# Reading an antibody interface, variant by variant

The target was a DUF6884 domain-containing protein.

Target sequence: MKIVLISCVSKKAPQPMQAEELYQSPLFVKSLAYAKKLKPDAIYILSALHHLLPLDKVTAPYNLTLNTMSKKERTEWGKKVVEQLKQVTNLEKDTFVILAGENYLTPIQSHLKHLELPLKGMKIGERLQFLTNKTA

Starting antibody Fv, numbered sequentially along each chain: VH: EVQLVQSGAEVKKPGSSVKVSCKASGGTFNRYAYSWVRQAPGQGLEWMGVIRPRYGHVNYAQKFQGRVTITADESTSTAYMELSSLRSEDTAVYYCARKGDGFGGLGYWGQGTLVTVSS VL: NFMLTQPHSVSESPGKTVTISCTRSSGDFEYDEVQWYQQRPGSAPTTVIYENNKRPSGVPDRFSGSIDSSSNSASLTISGLKTEDEADYYCQSDALLGRIKVFGGGTKLTVL

Computed backbone of the complex, before any changes:
């Protein structure tokens, strides 16, 4: 299967809604649009609070990010994400396309056999430009 | 206001198939997941499967895998559940249910469709 | 791959408090939220509790939900019982991150 993982650390809607609508930053919106164009078998959000989050999960706004966590805290977060991924994917056979920041990727990366990293080496402005060009 | 209106009651012979419709109104059809849940007379609720029309994703309960097909038609805002190889044990009320606004539970339910399987 | 077990029936007098249990056979509720549905005879179910302990608009605050991690169970509590509370009650939890749903067997509440 092809699985897309998206993270976002900022700007959320002020009330509970489906997760894909909760995150409102330009980076998230463009990442999701790009992910949908790939026609994957599944798309999940990497959430600091909820770990692995389906797009249609109703989720309240929150103020938590891996960017302010210690390495130990990120490692424990990663273990929970991997447990959830084992329920819904095959870590050995499935392809994982990562549209996530380094702090979200690093704790789970070694558990995923087949990775695609289309944003690797790009800064935030470069990521936005790439995603805009791919979704235009 | 969200409404789920199901097709009418049906009487079927063993070995045949039934297709129940669920027309949704009062919301954006493809934004939400639609589940099918049945209830045999005097029995509990039994989840059969779900469709997410925006993505075309379908998941079935293991018990019904191979006999149930759940589909959606976005142009008519209608979800469908088809159950094949009917047996007398499939006599039940069949409900469609949509995810709630602002919460994850099944917030809106159709009126139910009685399917009777008899010889 | 788990079952949700509820008592077949419970009864209690008007004005009293009743608790309906929902025990998960394996795995924790940690990743999966519990919903509770009320079903009156001849009617479709309605949601009375979602996300373990939250009430939809219009559900009275005498309905409450809780999780007990030590017993791996969920509970629906109804205080100040009224005769209109007489119904079947179902717990429901998701599995596989919401890809499938699991219902408990249901509990018939009688208000005497």
């Amino acid at each position: 299967m092809k699985i897309v993982l998206i993270s976002c650390v900022s700007k959320k809607a002020p009330q509970p809604m489906q997760a894909e609508e909760l995150y409102q930053s330009p980076l998230f919106v463009k990442s999701l649009a790009y992910a949908k164009k790939l026609k994957p078998d599944a798309i999940y959000i990497l959430s600091a609070l909820h770990h692995l989050l389906p797009l249609d999960k109703v989720t309240a706004p929150y103020n938590l990010t891996l960017n302010t966590m210690s390495k130990k805290e990120r490692t424990e977060w990663g273990k929970k994400v991997v447990e959830q991924l084992k329920q819904v994917t095959n870590l050995e056979k499935d392809t994982f396309v990562i549209l996530a920041g380094e702090n979200y990727l690093t704790p789970i990366q070694s558990h995923l056999k087949h990775l695609e990293l289309p944003l690797k080496g790009m800064k935030i402005g470069e990521r936005l430009q790439f995603l805009t060009n791919k979704t235009a | 206001e969200v409404q789920l209106v199901q097709s009418g009651a049906e009487v079927k012979k063993p070995g045949s198939s039934v297709k129940v419709s669920c027309k949704a109104s009062g919301g954006t059809f493809n934004r939400y997941a639609y589940s099918w849940v049945r209830q045999a007379p005097g029995q509990g609720l039994e989840w059969m499967g779900v469709i997410r029309p925006r993505y075309g994703h379908v998941n079935y309960a293991q018990k019904f895998q191979g006999r149930v097909t759940i589909t959606a038609d976005e142009s008519t805002s209608t979800a469908y559940m088809e159950l094949s190889s009917l047996r007398s044990e499939d006599t039940a009320v069949y409900y469609c249910a949509r995810k709630g606004d602002g919460f994850g539970g099944l917030g809106y339910w159709g009126q139910g469709t009685l399917v009777t399987v008899s010889s | 791959n788990f079952m949700l077990t509820q008592p077949h029936s419970v009864s209690e007098s008007p004005g009293k408090t009743v608790t309906i249990s929902c025990t998960r056979s394996s795995g924790d509720f940690e990743y999966d939220e519990v919903q509770w549905y009320q079903q009156r005879p001849g009617s479709a179910p309605t949601t009375v509790i979602y996300e373990n302990n939250k009430r939809p608009s219009g559900v009275p605050d005498r309905f409450s939900g809780s999780i007990d991690s030590s017993s791996n169970s969920a509970s629906l509590t109804i205080s100040g019982l009224k005769t209109e509370d007489e119904a079947d009650y179902y717990c429901q939890s998701d599995a596989l991150l919401g890809r499938i749903k699991v219902f408990g067997g249901g509990t018939k509440l009688t208000v005497l």

All the structures and effects we will discuss were computed, not measured, and real binding may differ.

## 1. VH p.Arg52Tyr and p.Arg54Lys

We begin with VH p.Arg52Tyr and p.Arg54Lys, which together made predicted binding much weaker. In the parent, our best design at each stage, these CDR-H2 arginines formed salt bridges with target Asp56 and Glu20, respectively. The variant could not be placed reliably. Tyrosine removed a charge and lysine reshaped one, so either may have suited these acids poorly. The parent stayed.

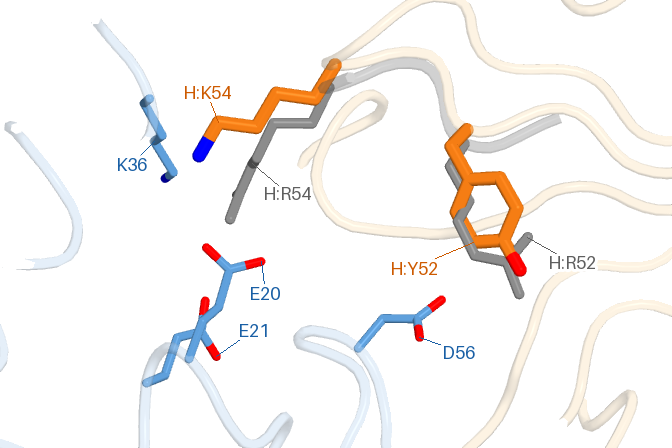
VH p.Arg52Tyr and p.Arg54Lys on the parent's pose, with old side chains gray, new ones orange, and target Glu20, Glu21, Lys36 and Asp56 blue. Here and below, any dashes link polar atoms that lie close in one sampled model; the text goes by what most predictions agree on, which may be fewer bonds.

## 2. VL p.Glu33Phe

VL p.Glu33Phe was computed to be highly unfavorable and was dropped. The CDR-L1 glutamate had paired with target Lys57, whereas phenylalanine left the docking uncertain. Notice that charge and size both changed: the bulky ring may have mattered more than the missing salt bridge.

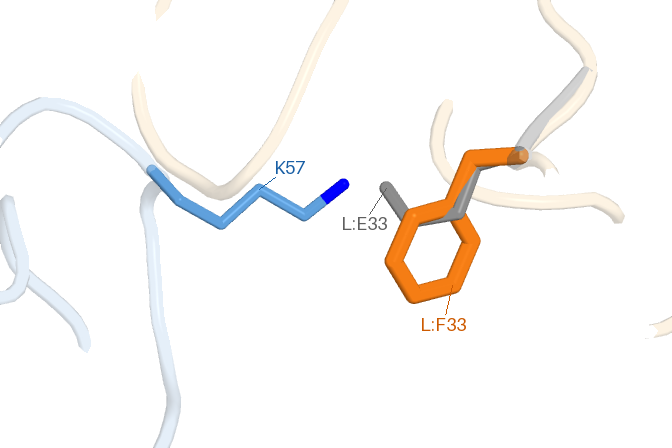
VL p.Glu33Phe overlaid on the parent's pose beside target Lys57.

## 3. VH p.Gly102Ile and VL p.Glu33Ala

With VH p.Gly102Ile and VL p.Glu33Ala, the modelled interface improved, giving us a new parent. In CDR-H3, isoleucine only grazed target Pro16 and Val58, as glycine had. Alanine gave up the bridge to target Lys57, and VL Tyr31 no longer rested against target Gln84. These contacts did not explain the gain, but the bridge was evidently dispensable here.

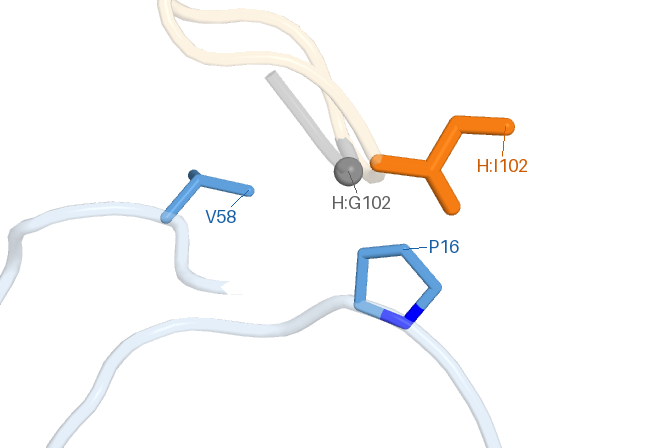
VH p.Gly102Ile near target Pro16 and Val58.

## 4. VH p.Ile102Asp and VL p.Ala33Glu

Predicted binding was stronger with VH p.Ile102Asp and VL p.Ala33Glu, and both were kept. Aspartate scarcely reached target Val58, while glutamate restored the bridge to target Lys57. Elsewhere, VH Tyr55 met target Ile43, and VH His57 engaged target Asp41 and the Pro40 backbone. Against that, VH Lys99 lost its salt bridge to target Asp56, and VL Arg99 its hydrogen bond to target Tyr44. We cannot credit either mutation alone.

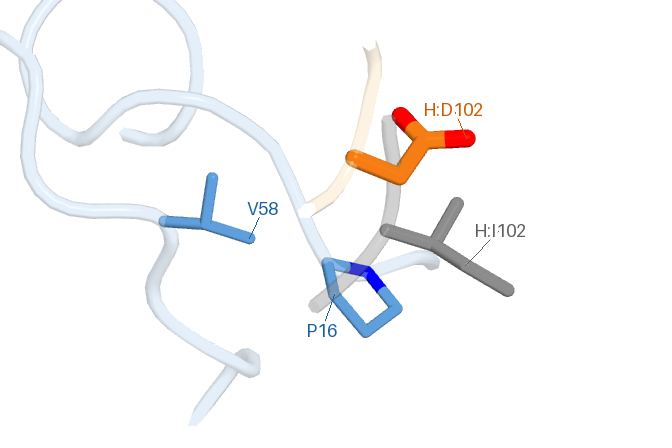
VH p.Ile102Asp with target Pro16 and Val58.

## 5. VH p.Phe103Tyr

Next door, VH p.Phe103Tyr was computed to be favorable and joined the parent. Both rings merely brushed target Val58. The added hydroxyl may have suited a partly exposed position, but no new contact accounted for the result.

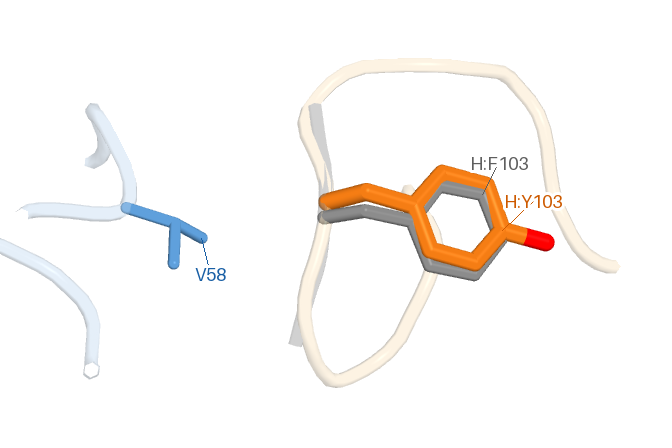
VH p.Phe103Tyr beside target Val58.

## 6. VH p.Asp102Tyr

VH p.Asp102Tyr left predicted binding essentially unchanged, so aspartate remained. The small acid and the large aromatic each made only glancing contact with target Val58, which suggested a tolerant position at the interface's edge.

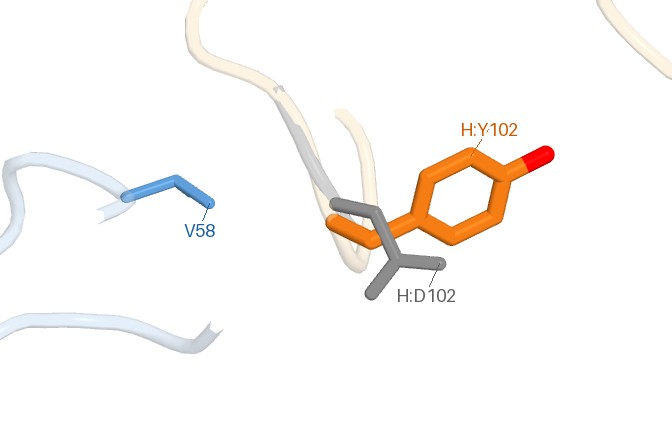
VH p.Asp102Tyr near target Val58.

## 7. VH p.Tyr55His and p.Asp102Tyr

Combining VH p.Tyr55His with p.Asp102Tyr made the antibody far less likely to bind, by the model, and neither was kept. In CDR-H2, Tyr55 had hydrogen-bonded to target Glu20 and nestled against Glu20, Lys36, Ile43 and Leu55. Histidine retained the hydrogen bond but packed only against Leu55. VH His57 also lost its hold on target Pro40, Asp41 and Ala42.

Position 102 still just skimmed target Val58, and remember that its mutation alone had been neutral. That pointed to histidine, whose smaller, more polar ring probably covered this surface poorly.

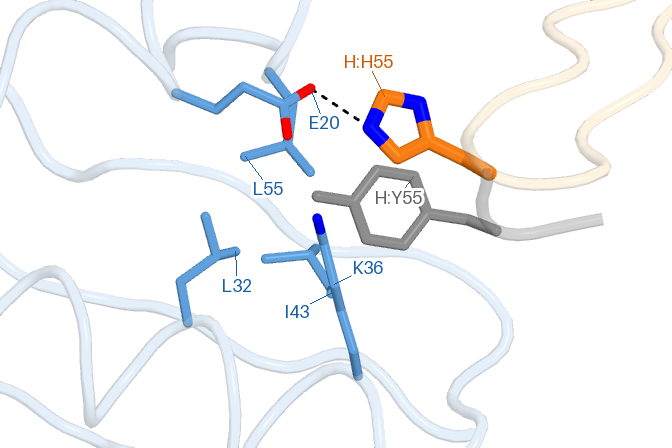
VH p.Tyr55His among target Glu20, Leu32, Lys36, Ile43 and Leu55.

## 8. VH p.His57Ile

The VH p.His57Ile variant was expected to be a stronger binder and became the parent. This CDR-H2 histidine had hydrogen-bonded to the backbone of target Pro40 and leaned on Asp41 and Ala42. Isoleucine surrendered the bond, kept that packing and added target Ile43. A branched hydrocarbon against this nonpolar stretch of strand was apparently worth more than the polar contact.

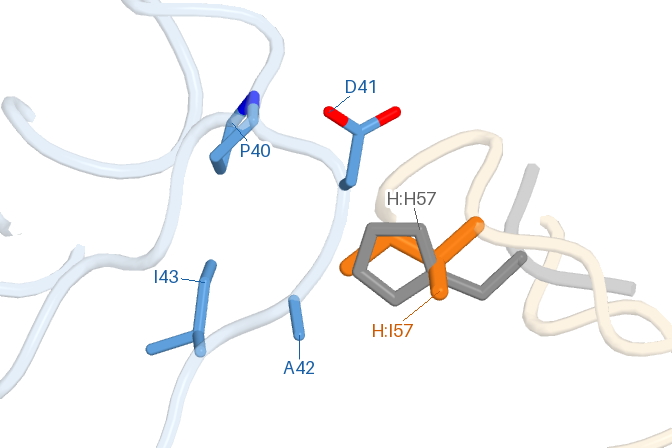
VH p.His57Ile alongside target Pro40, Asp41, Ala42 and Ile43.

## 9. VH p.Arg52Ile and p.Lys99Tyr

With VH p.Arg52Ile and p.Lys99Tyr, the modelled interface deteriorated sharply, and the parent stood. By now VH Arg52 bridged to target Glu20, Lys99 in CDR-H3 hydrogen-bonded to target Gln18, and both lay against target Asp56. No dependable arrangement emerged for the variant. Removing two positive charges beside acidic residues was a plausible cause, although we cannot divide the blame.

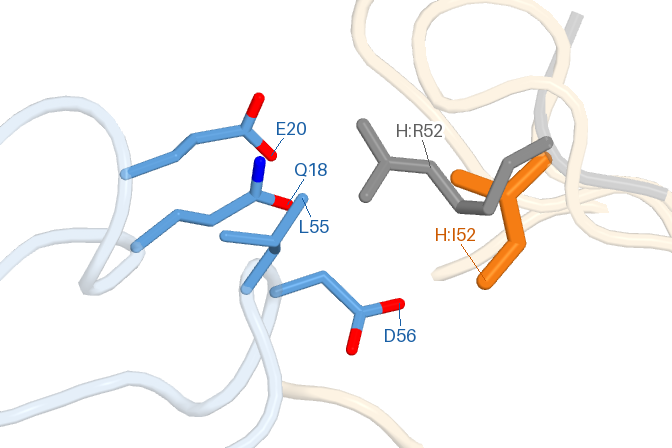
VH p.Arg52Ile on the parent's pose, with target Gln18, Glu20, Leu55 and Asp56.

## 10. VL p.Leu97Thr

VL p.Leu97Thr gave much weaker predicted binding and was set aside. The CDR-L3 leucine had sat against target Leu52, Gln84 and Val88; with threonine, the model could not settle on a complex. A shorter, polar side chain probably failed to fill this largely hydrophobic patch.

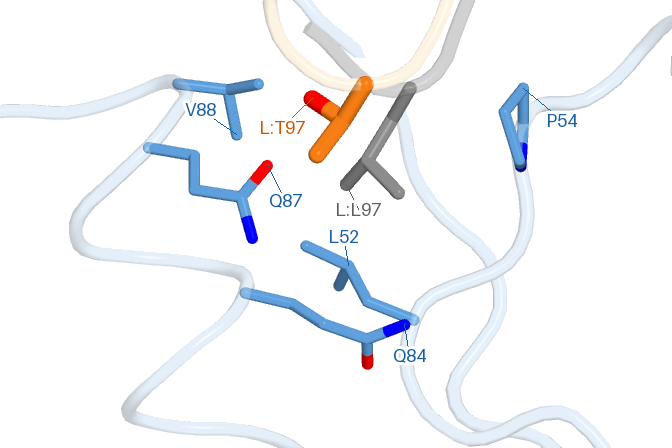
VL p.Leu97Thr superimposed on the parent's pose near target Leu52, Gln84 and Val88.

## 11. VL p.Asp32Trp

Over in CDR-L1, VL p.Asp32Trp was computed to be strongly unfavorable, so aspartate stayed. Tryptophan traded a salt bridge with target Lys57 for packing against target Gln87. VL Leu96 and Leu97 gained contact with target Val88 and Tyr44, respectively, while VH Lys99 lost its hydrogen bond to target Gln18. The extra packing seemingly could not repay the polar losses or the cost of accommodating a large ring.

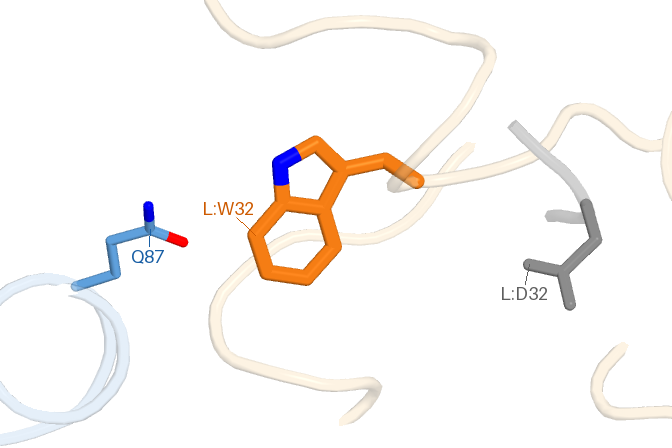
VL p.Asp32Trp near target Gln87, with the parent laid onto the variant's pose.

## 12. VH p.Arg54Ile and p.Ile57Thr

The variant carrying VH p.Arg54Ile and p.Ile57Thr was expected to be a far weaker binder and went no further. Arginine had paired with target Glu20, and isoleucine had covered target Asp41, Ala42 and Ile43. The new placement was too uncertain to read. Lost charge, reduced hydrophobic surface or both could have been responsible.

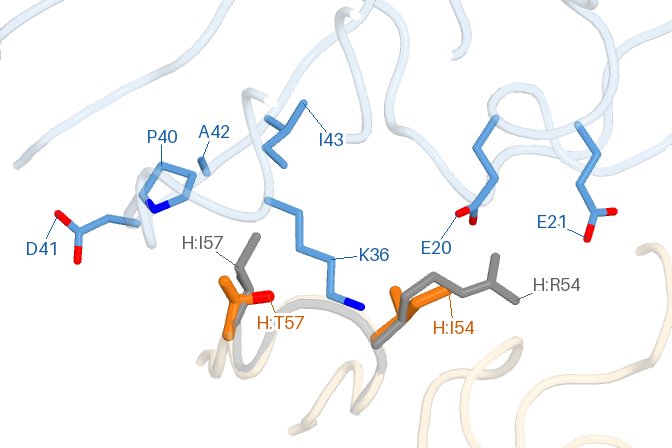
VH p.Arg54Ile and p.Ile57Thr on the parent's pose, near target Glu20, Asp41, Ala42 and Ile43.

## 13. VH p.Tyr55Thr

By the model, VH p.Tyr55Thr made binding much less likely, and tyrosine was retained. In this parent it hydrogen-bonded to target Glu20 and fitted among Glu20, Leu32, Lys36, Ile43 and Leu55. Threonine yielded no trustworthy complex. It offered a hydroxyl too, but presumably lacked the ring's reach and breadth.

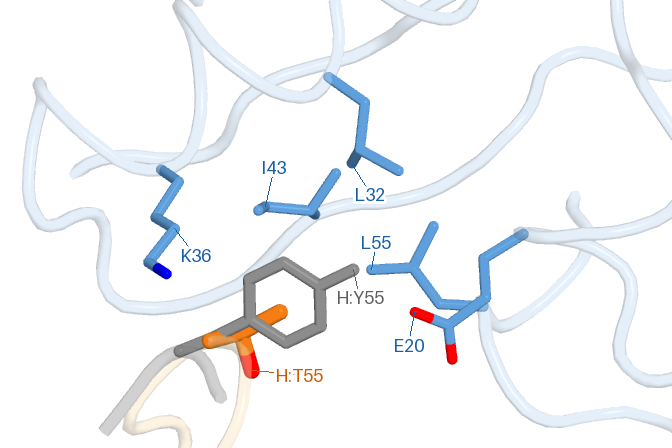
VH p.Tyr55Thr overlaid on the parent's pose among target Glu20, Leu32, Lys36, Ile43 and Leu55.

## 14. VH p.Arg54His and p.Tyr55Val

Predicted binding was far weaker with VH p.Arg54His and p.Tyr55Val, leaving the parent in place. Both original residues had engaged target Glu20, with tyrosine also covering the neighbouring hydrophobic surface. The variant had no reliable docking. Histidine is mostly uncharged and valine is short, so either could have undermined this site.

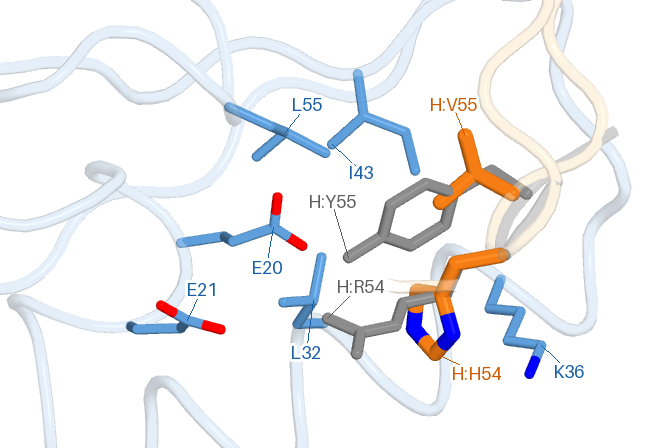
VH p.Arg54His and p.Tyr55Val on the parent's pose, near target Glu20, Leu32, Lys36, Ile43 and Leu55.

## What the predictions favored

So where did we end up? Variant 8 was the best overall and was expected to be a far stronger binder than the start. It carried VH p.His57Ile, p.Gly102Asp and p.Phe103Tyr, with VL position 33 back at glutamate.

Final sequence: VH: EVQLVQSGAEVKKPGSSVKVSCKASGGTFNRYAYSWVRQAPGQGLEWMGVIRPRYGIVNYAQKFQGRVTITADESTSTAYMELSSLRSEDTAVYYCARKGDDYGGLGYWGQGTLVTVSS VL: NFMLTQPHSVSESPGKTVTISCTRSSGDFEYDEVQWYQQRPGSAPTTVIYENNKRPSGVPDRFSGSIDSSSNSASLTISGLKTEDEADYYCQSDALLGRIKVFGGGTKLTVL

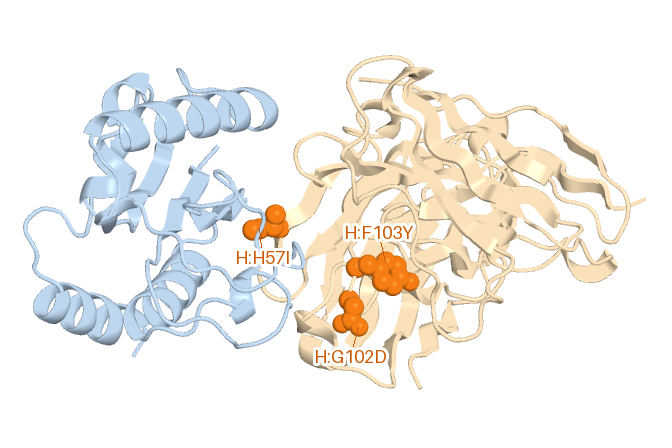
The final complex, with the target pale blue, the antibody pale orange and side chains differing from the start as orange spheres.

The picture to take home is hydrophobic packing flanked by complementary charges. The predictions favored a large aromatic, VH Tyr55, reaching target Glu20 across Leu32, Ile43 and Leu55. They also favored aliphatic side chains: VH Ile57 along target residues 41 to 43, and VL Leu97 against target Leu52 and Val88.

Around these, positive VH Arg52, Arg54 and Lys99 suited the region of target Glu20 and Asp56, though each was changed only in a double mutant. Acidic VL Asp32 and Glu33 faced target Lys57, with alanine tolerated at 33 in one combination. At the margin, VH 102 accepted aspartate or tyrosine, and tyrosine beat phenylalanine at VH 103.

By the model, the things to avoid were shrinking VH Tyr55, making VL Leu97 small and polar, stripping positive charge from the VH loops, and putting bulky aromatics at VL 32 or 33.